The target is a phosphotyrosine protein phosphatase I domain-containing protein from Vibrio.

Target sequence: MTKILFLCSGNYYRSRFCELYFNHLATHHSLPHRASSAALLRDLDNTGNEGAIAKEVFNKLKSLNAQLIDAHRMPRIAHNEDLINADLVYAASESEHRPMVAQHFPNMVNKVQFFQVEDVPIMTPNEAFALLTAEVDQLIHSLRSV

Starting minibinder: MIEELEKILEVLDKEMRELAKIQLKVLKKIHEKGAADELANEVYKVSHEGRQVWYPINDTLNKIARIKRGEIPN

Folding the sequences together gives this model.
């Protein structure tokens, strides 16, 4: 069993999509692997984000016929234990998230792998979801091949 | 006319994308200097407010693209 941790700034959009889509695929394929996700921001009360996940995440997962397992969980802050306990750690955007990881988890930077998926408006939701589905699909495929 | 609207919205979309890239550079410097989390959160909040202006632009551009592809009527 492999434990995956997905990170983004607010744990509302990119990392939540990755978590929910990964766990949907893992369940669909009867794989024992599990994903969680968390925020690199240290305060989630004043982000302006409303609810558990972005509407775009909800709509995309429905369009993929994904099971919405744990979709009601509110965004949460990443702690050292989250990164320590994960086997693989991915952050959505190297440009945005590498500085945050370096500041808040300086001893763990080398454990974090980075996608190149930027927040809106730098990438549209369609562009971001295309890249994120490809990354999660590839991860699932690599975990199935043994 | 749909072509003129599309051109105006593409200019607005481009400028908002460039503004977002500047905001990322500011965030990078905030984190590199170890600044207080409140400052990073304020930039994130400003970015969120900008996204609320951007979404109607993006939604309209997507609708125009679907009209041009024949997926929905004009």
């Amino acid at each position: 069993m492999t434990k995956i941790l997905f990170l983004c700034s607010g744990n509302y959009y990119r990392s939540r999509f990755c978590e929910l889509y990964f766990n949907h695929l893992a369940t669909h394929h009867s794989l024992p692997h599990r994903a969680s996700s968390a925020a690199l921001l240290r305060d989630l009360d004043n982000t302006g984000n409303e609810g558990a996940i972005a509407k775009e995440v909800f709509n995309k997962l429905k369009s993929l016929n994904a099971q919405l397992i744990d979709a009601h969980r509110m965004p949460r802050i990443a702690h050292n234990e989250d990164l320590i306990n994960a086997d693989l750690v991915y952050a959505a955007s190297e440009s945005e998230h590498r500085p945050m990881v370096a500041q808040h988890f300086p001893n763990m930077v080398n454990k974090v792998q980075f996608f190149q998926v930027e927040d809106v408006p730098i990438m549209t939701p369609n562009e971001a979801f295309a890249l994120l589905t490809a990354e999660v699909d590839q991860l699932i495929h690599s975990l199935r091949s043994v | 006319m749909i072509e003129e609207l599309e051109k105006i919205l593409e200019v607005l979309d481009k400028e908002m994308r460039e503004l977002a890239k500047i905001q990322l550079k500011v965030l990078k410097k905030i984190h590199e200097k170890g600044a207080a989390d409140e400052l990073a959160n304020e930039v994130y909040k400003v970015s969120h407010e900008g996204r609320q202006v951007w979404y109607p632009i993006n939604d309209t551009l997507n609708k125009i693209a679907r009209i041009k592809r024949g997926e929905i009527p004009n």

All structures and outcomes here come from computational predictions, not from measurements.

## Variant 1

Q: What does G34T/H48Y, in the binder's loop and helix 2, do?

A: It is predicted to weaken binding and is dropped. His48 hydrogen-bonds to the backbone of target Gly48, whereas tyrosine only rests against target Thr47. The lost bond may matter, though the loop mutation could contribute.

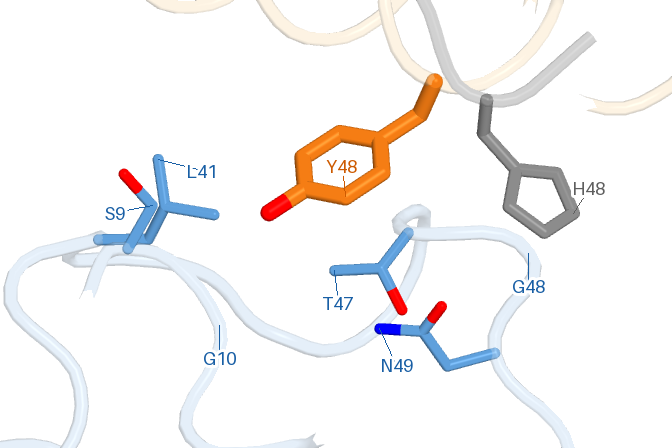
H48Y is shown with the old side chain gray, the new one orange, and target residues including Thr47 and Gly48 blue. Throughout, dashed lines are the polar contacts of just the one model drawn; the discussion ignores those that don't recur across predictions.

## Variant 2

Q: How does M16I/L24F, in helix 1, fare?

A: Predicted binding is weaker, so the starting design stays. Phe24 keeps leucine's contacts with target Glu96 and Ile122 and adds Asp119, while binder position 16 remains marginal. These contacts do not explain the decline.

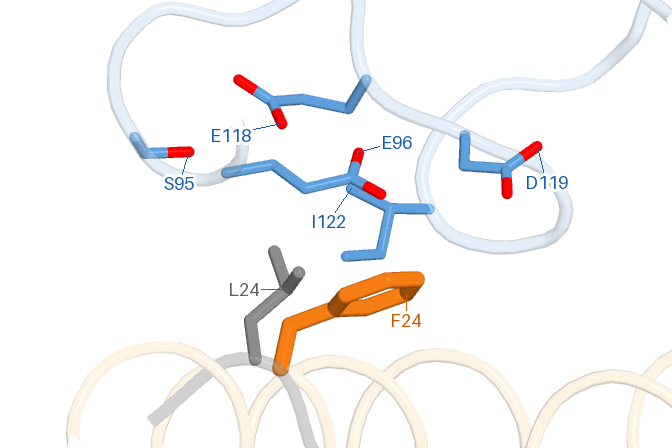
L24F appears beside target Glu96, Asp119 and Ile122.

## Variant 3

Q: What follows from R17N/W54V, one mutation in each helix?

A: Computed binding goes down sharply, and the pair is discarded. Arg17 formed a salt bridge with target Glu127, and Trp54 covered target Val120, Pro121, Thr124 and Pro125. The variant cannot be placed reliably, perhaps because the shorter side chains leave this patch uncovered.

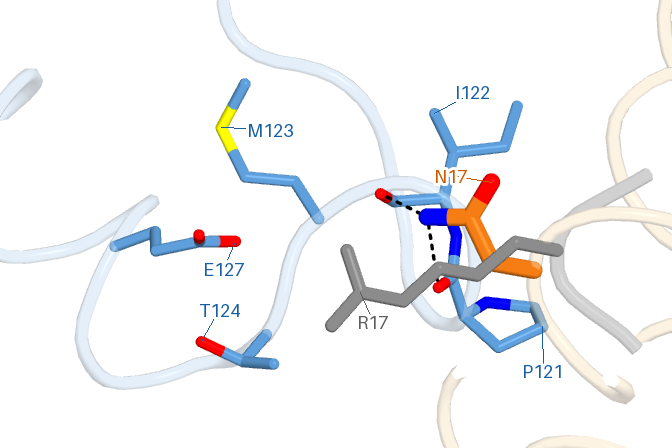
R17N is drawn with target Pro121, Ile122 and Glu127.

## Variant 4

Q: What about R51Y/N62A, in helix 2?

A: This variant is predicted to bind worse and is set aside. Tyr51 still meets target Val120 but cannot replace arginine's salt bridge to target Asp119. That is the likelier cause, since binder position 62 lies outside the interface.

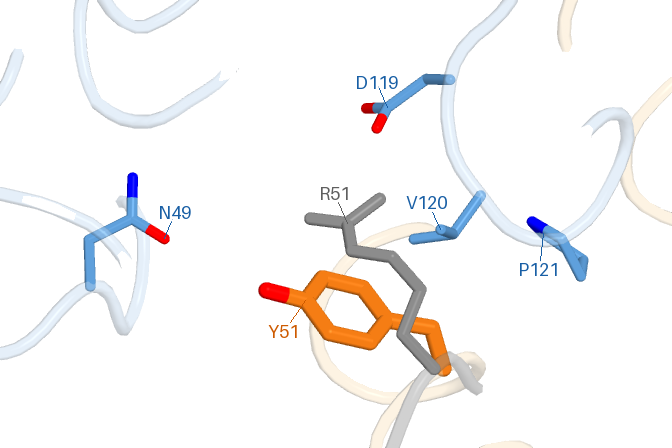
R51Y is shown near target Asp119 and Val120.

## Variant 5

Q: What happens when R17A/R51E replaces an arginine in each helix?

A: Predicted binding is much weaker, and neither mutation is kept. No dependable binding arrangement emerges. Neither new side chain can form the former salt bridges, and Glu51 may be repelled by target Asp119.

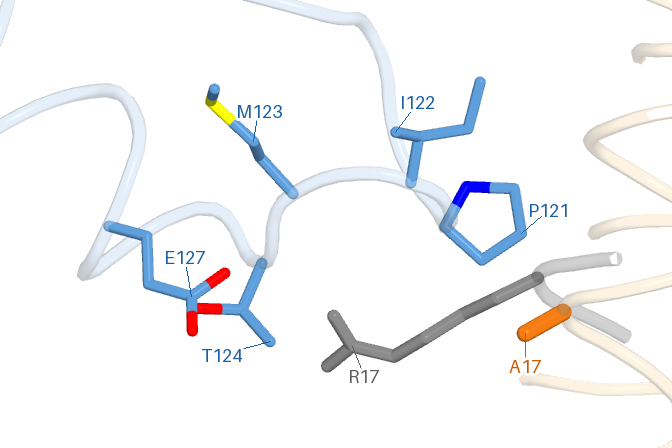
R17A is overlaid on the earlier pose, near target Pro121, Ile122 and Glu127.

## Variant 6

Q: How does D13N/S47A, spanning both helices, compare?

A: It is predicted to strengthen binding and becomes the working design. Neither position consistently touches the target, and Arg17 loses a hydrogen bond to the backbone of target Ile122, so contacts offer no explanation. Alanine's preference for helices may help.

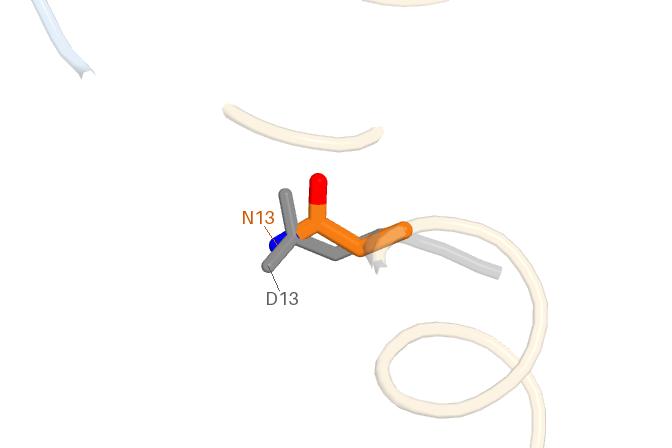
D13N is shown with no target residue close enough to draw.

## Variant 7

Q: What is the effect of A20D/R51H, again one in each helix?

A: The pair is predicted to destabilize the complex and is dropped. Ala20 lay against target Pro121 and Ile122, a greasy spot probably unsuited to aspartate, and Arg51 paired with target Asp119. The binder now sits differently, with the new residues meeting target Leu68, Ile69 and Asp70.

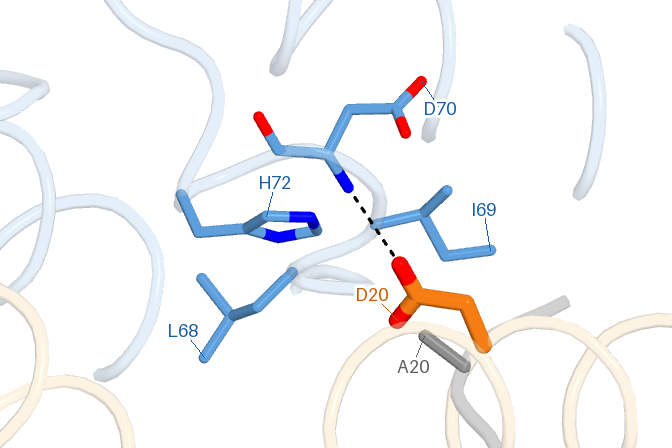
A20D appears near target Ile69 and Asp70, with the old binder overlaid on the new pose.

## Variant 8

Q: What does R17K/G50A, in helices 1 and 2, do?

A: Computed binding goes up, making this the working design. Lys17 gives up arginine's contact with target Pro121, while Ala50's new methyl group meets target Val120 and Pro121. The binder shifts, bringing its Met16, Leu19 and Gln23 against that proline. Better nonpolar coverage plausibly outweighs the contacts lost.

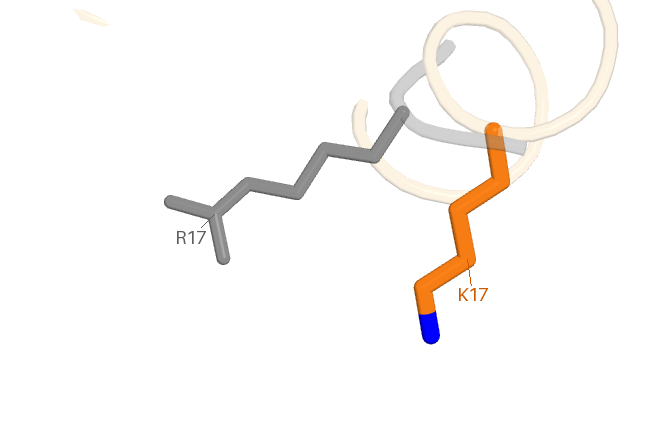
R17K is shown with the old binder overlaid on the new pose and no target residue nearby.

## Variant 9

Q: How does D37E/Y44W, in helix 2, fare?

A: It is predicted to bind worse and is not kept. Asp37 touched target Arg42, whereas Glu37 approaches the like charge of target Asp43. Trp44 loses tyrosine's hydrogen bond to target Asn49 and its contacts with target Ser9 and Gly10. Either mutation could be responsible.

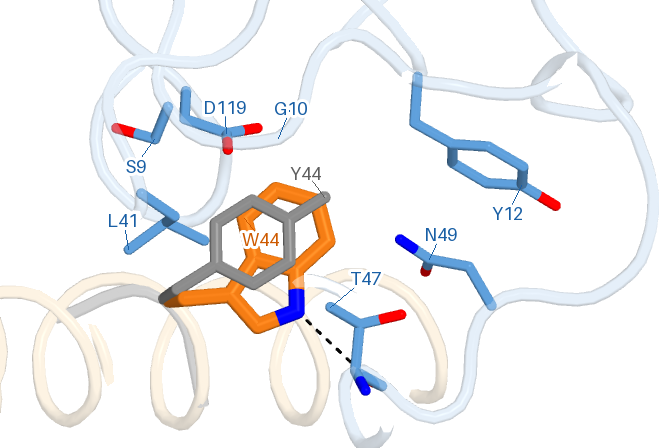
Y44W is drawn among target Ser9, Gly10, Leu41, Thr47 and Asn49.

## Variant 10

Q: What if A35L/A50V enlarges alanines in the loop and helix 2?

A: Predicted binding is weaker, so both alanines stay. Leu35 leaves target Pro99 and Met100, and Val50 leaves target Val120 and Pro121. The binder shifts, suggesting that at least one site lacks room.

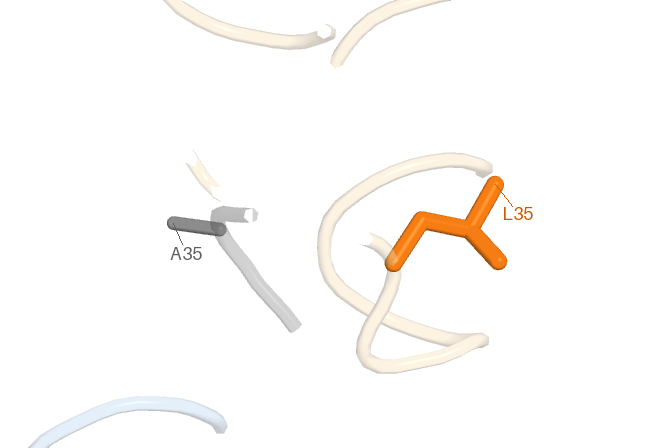
A35L appears with the old binder superimposed on the new pose and no target residue nearby.

## Variant 11

Q: What comes of L27D/R51V, one mutation per helix?

A: It is predicted to weaken binding greatly and is discarded. Leu27 lay against target Glu96, which may repel aspartate. Valine cannot reproduce Arg51's salt bridges to target Glu56 and Asp119. The variant's placement is too uncertain to check either explanation.

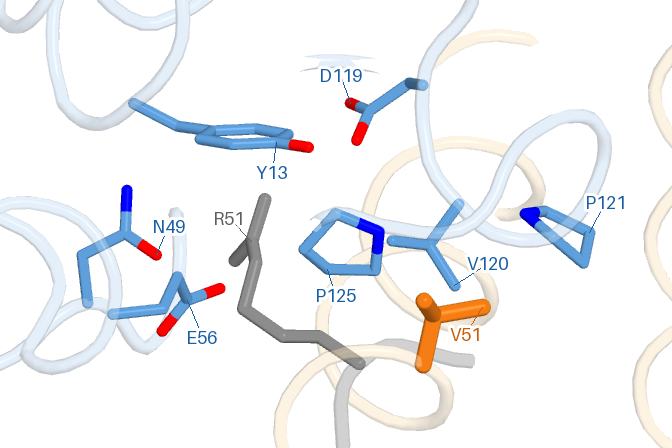
R51V is overlaid on the earlier pose, near target Glu56 and Asp119.

## Variant 12

Q: How does L19A/A35V, in helix 1 and the loop, compare?

A: Computed binding goes down, leaving the working design unchanged. Ala19 loses leucine's contact with target Pro121, and Val35 leaves target Pro99 and Met100. The binder shifts, and its Met16 and Gln23 also leave target Pro121, which may add to the cost.

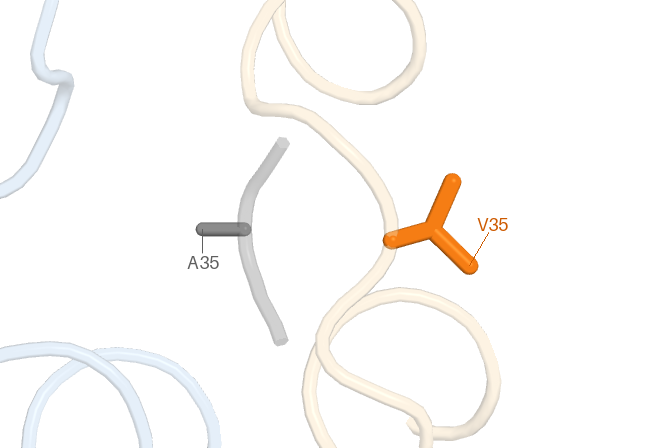
A35V is shown without nearby target residues, with the old binder overlaid on the new pose.

## Variant 13

Q: What does A47I/A50V, on neighboring turns of helix 2, do?

A: It is predicted to destabilize the complex severely and is dropped. Ala47 touched target Asp119, and Ala50 target Val120 and Pro121. Both contacts vanish as the binder shifts. Branched side chains probably crowd this close approach, and they also favor helices less.

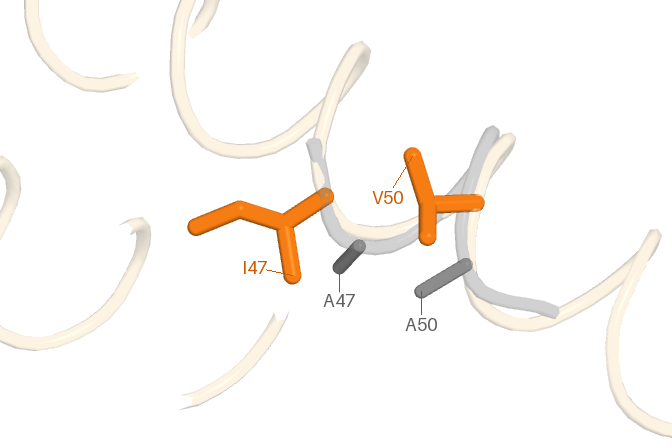
A47I/A50V appears without nearby target residues, with the old binder superimposed on the new pose.

## Variant 14

Q: What about Q23Y/L61E, in helices 1 and 2?

A: Predicted binding is stronger, and this becomes the working design. Tyr23 keeps glutamine's contacts with target Pro121 and Ile122 and adds a hydrogen bond to target Glu96. A ring tipped with a hydroxyl seems suited to this mixed surface. Glu61 lies outside the interface, though its effect is not isolated.

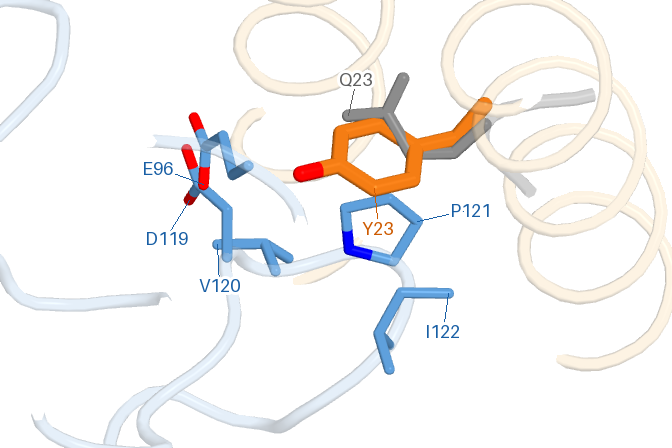
Q23Y is drawn with target Glu96, Pro121 and Ile122.

## Variant 15

Q: How does M16D/L27Y, in helix 1, fare?

A: This variant is predicted to bind far worse and is set aside. Met16 covered target Val120 and Pro121, and Leu27 met target Ser95. Charge on a nonpolar patch or excess bulk could be at fault, but no reliable structure shows which.

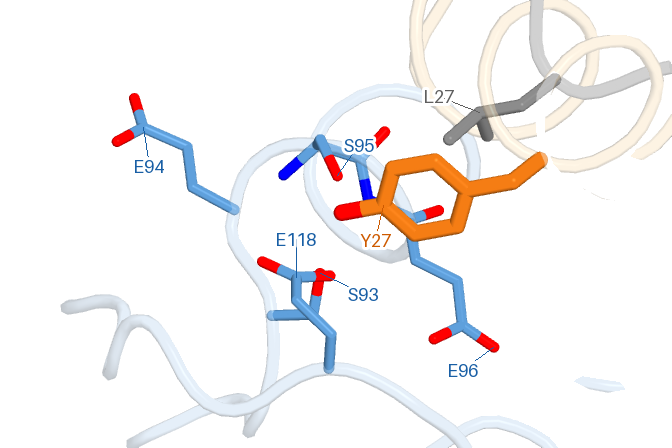
L27Y is overlaid on the earlier pose, beside target Ser95 and Glu96.

## Variant 16

Q: What follows from L24M/A50P, one in each helix?

A: Computed binding goes down steeply, and neither mutation is kept. Leu24 touched target Ile122, and Ala50 target Val120 and Pro121, but the variant has no trustworthy placement. Proline is the likelier culprit because it interrupts a helix's backbone hydrogen bonds.

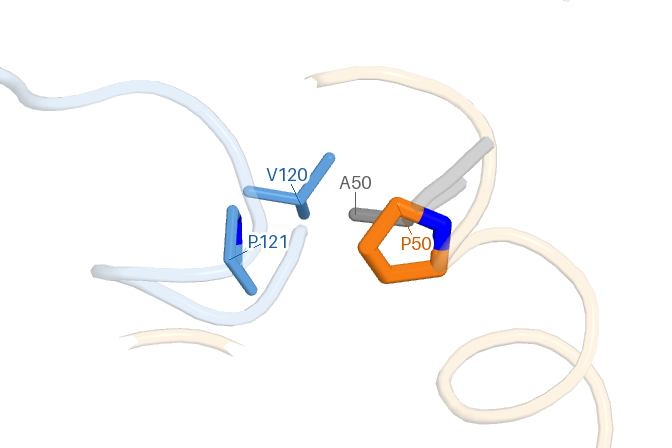
A50P is shown beside target Val120 and Pro121.

## Variant 17

Q: What is the effect of A47T/R51N, in helix 2?

A: The pair is predicted to weaken binding and is dropped. Binder Thr47 gains a hydrogen bond to the backbone of target Val120. However, Asn51 loses arginine's salt bridge to target Glu56 and hydrogen bond to target Asn49, which probably matter more.

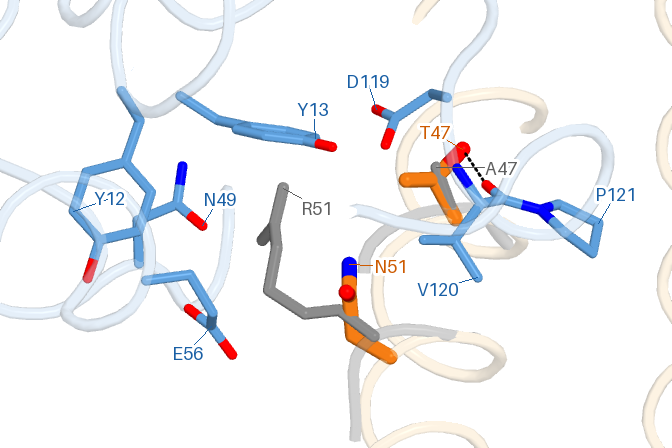
A47T/R51N appears with target Asn49, Glu56, Asp119 and Val120.

## Variant 18

Q: How does L19H/L24K, in helix 1, compare?

A: Predicted binding is about the same, so the working design stays. His19 rests on target Pro121, which leucine only grazed, and Lys24 keeps the contact with target Ile122. Lysine's long carbon stem may stand in for leucine.

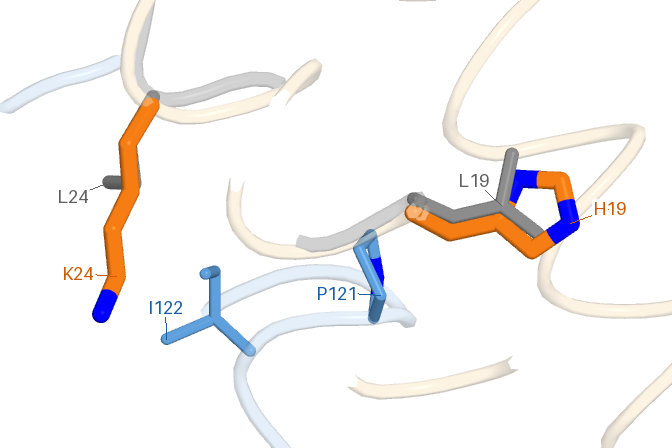
L19H/L24K is drawn with target Pro121 and Ile122.

## Variant 19

Q: What does A35G/A50K, in the loop and helix 2, do?

A: Predicted binding is far weaker, and the pair is discarded. Lys50 gains a salt bridge to target Asp119 but loses target Pro121. Gly35 largely gives up alanine's contacts with target Pro99 and Met100, and its backbone no longer bonds to target Gln103. These losses may outweigh the new charge pair.

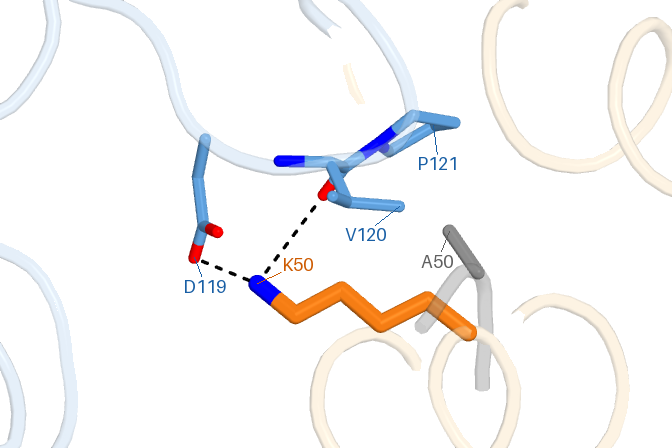
A50K is shown with target Asp119, Val120 and Pro121.

## What the predictions favor

The best design combines D13N/S47A, R17K/G50A and Q23Y/L61E, and is predicted to bind far better than the start.

Final sequence: MIEELEKILEVLNKEMKELAKIYLKVLKKIHEKGAADELANEVYKVAHEARQVWYPINDTENKIARIKRGEIPN

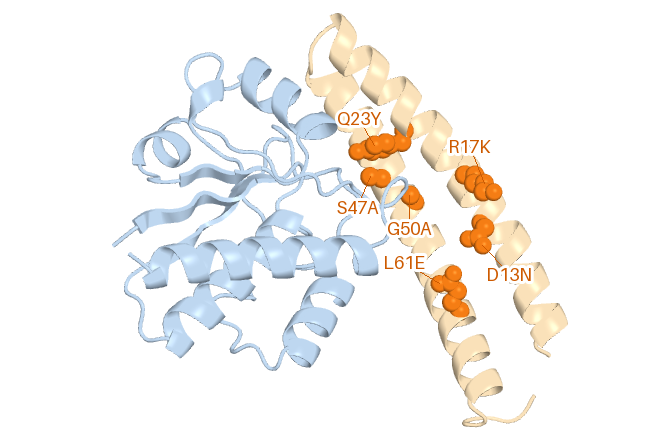
The final complex shows the target pale blue, the binder pale orange and the mutated side chains as orange spheres.

Because mutations come in pairs, preferences at single positions are inferences. The predictions favor nonpolar cover for the target loop from Asp119 to Ile122, supplied by binder Met16, Tyr23 and Trp54, with small alanines at 20, 47 and 50. Binder Ala35 similarly suits target Pro99 and Met100, while binder positions 19 and 24 appear more tolerant.

Among polar contacts, they favor a long, positive Arg51 near target Glu56 and Asp119, tyrosines at 23 and 44 bonding to target Glu96 and Asn49 respectively, and His48 beside target Gly48. They argue against replacing Arg51, shrinking Trp54, adding bulk at 35, 47 or 50, placing acidic residues at 16, 20 or 27, and putting proline within helix 2.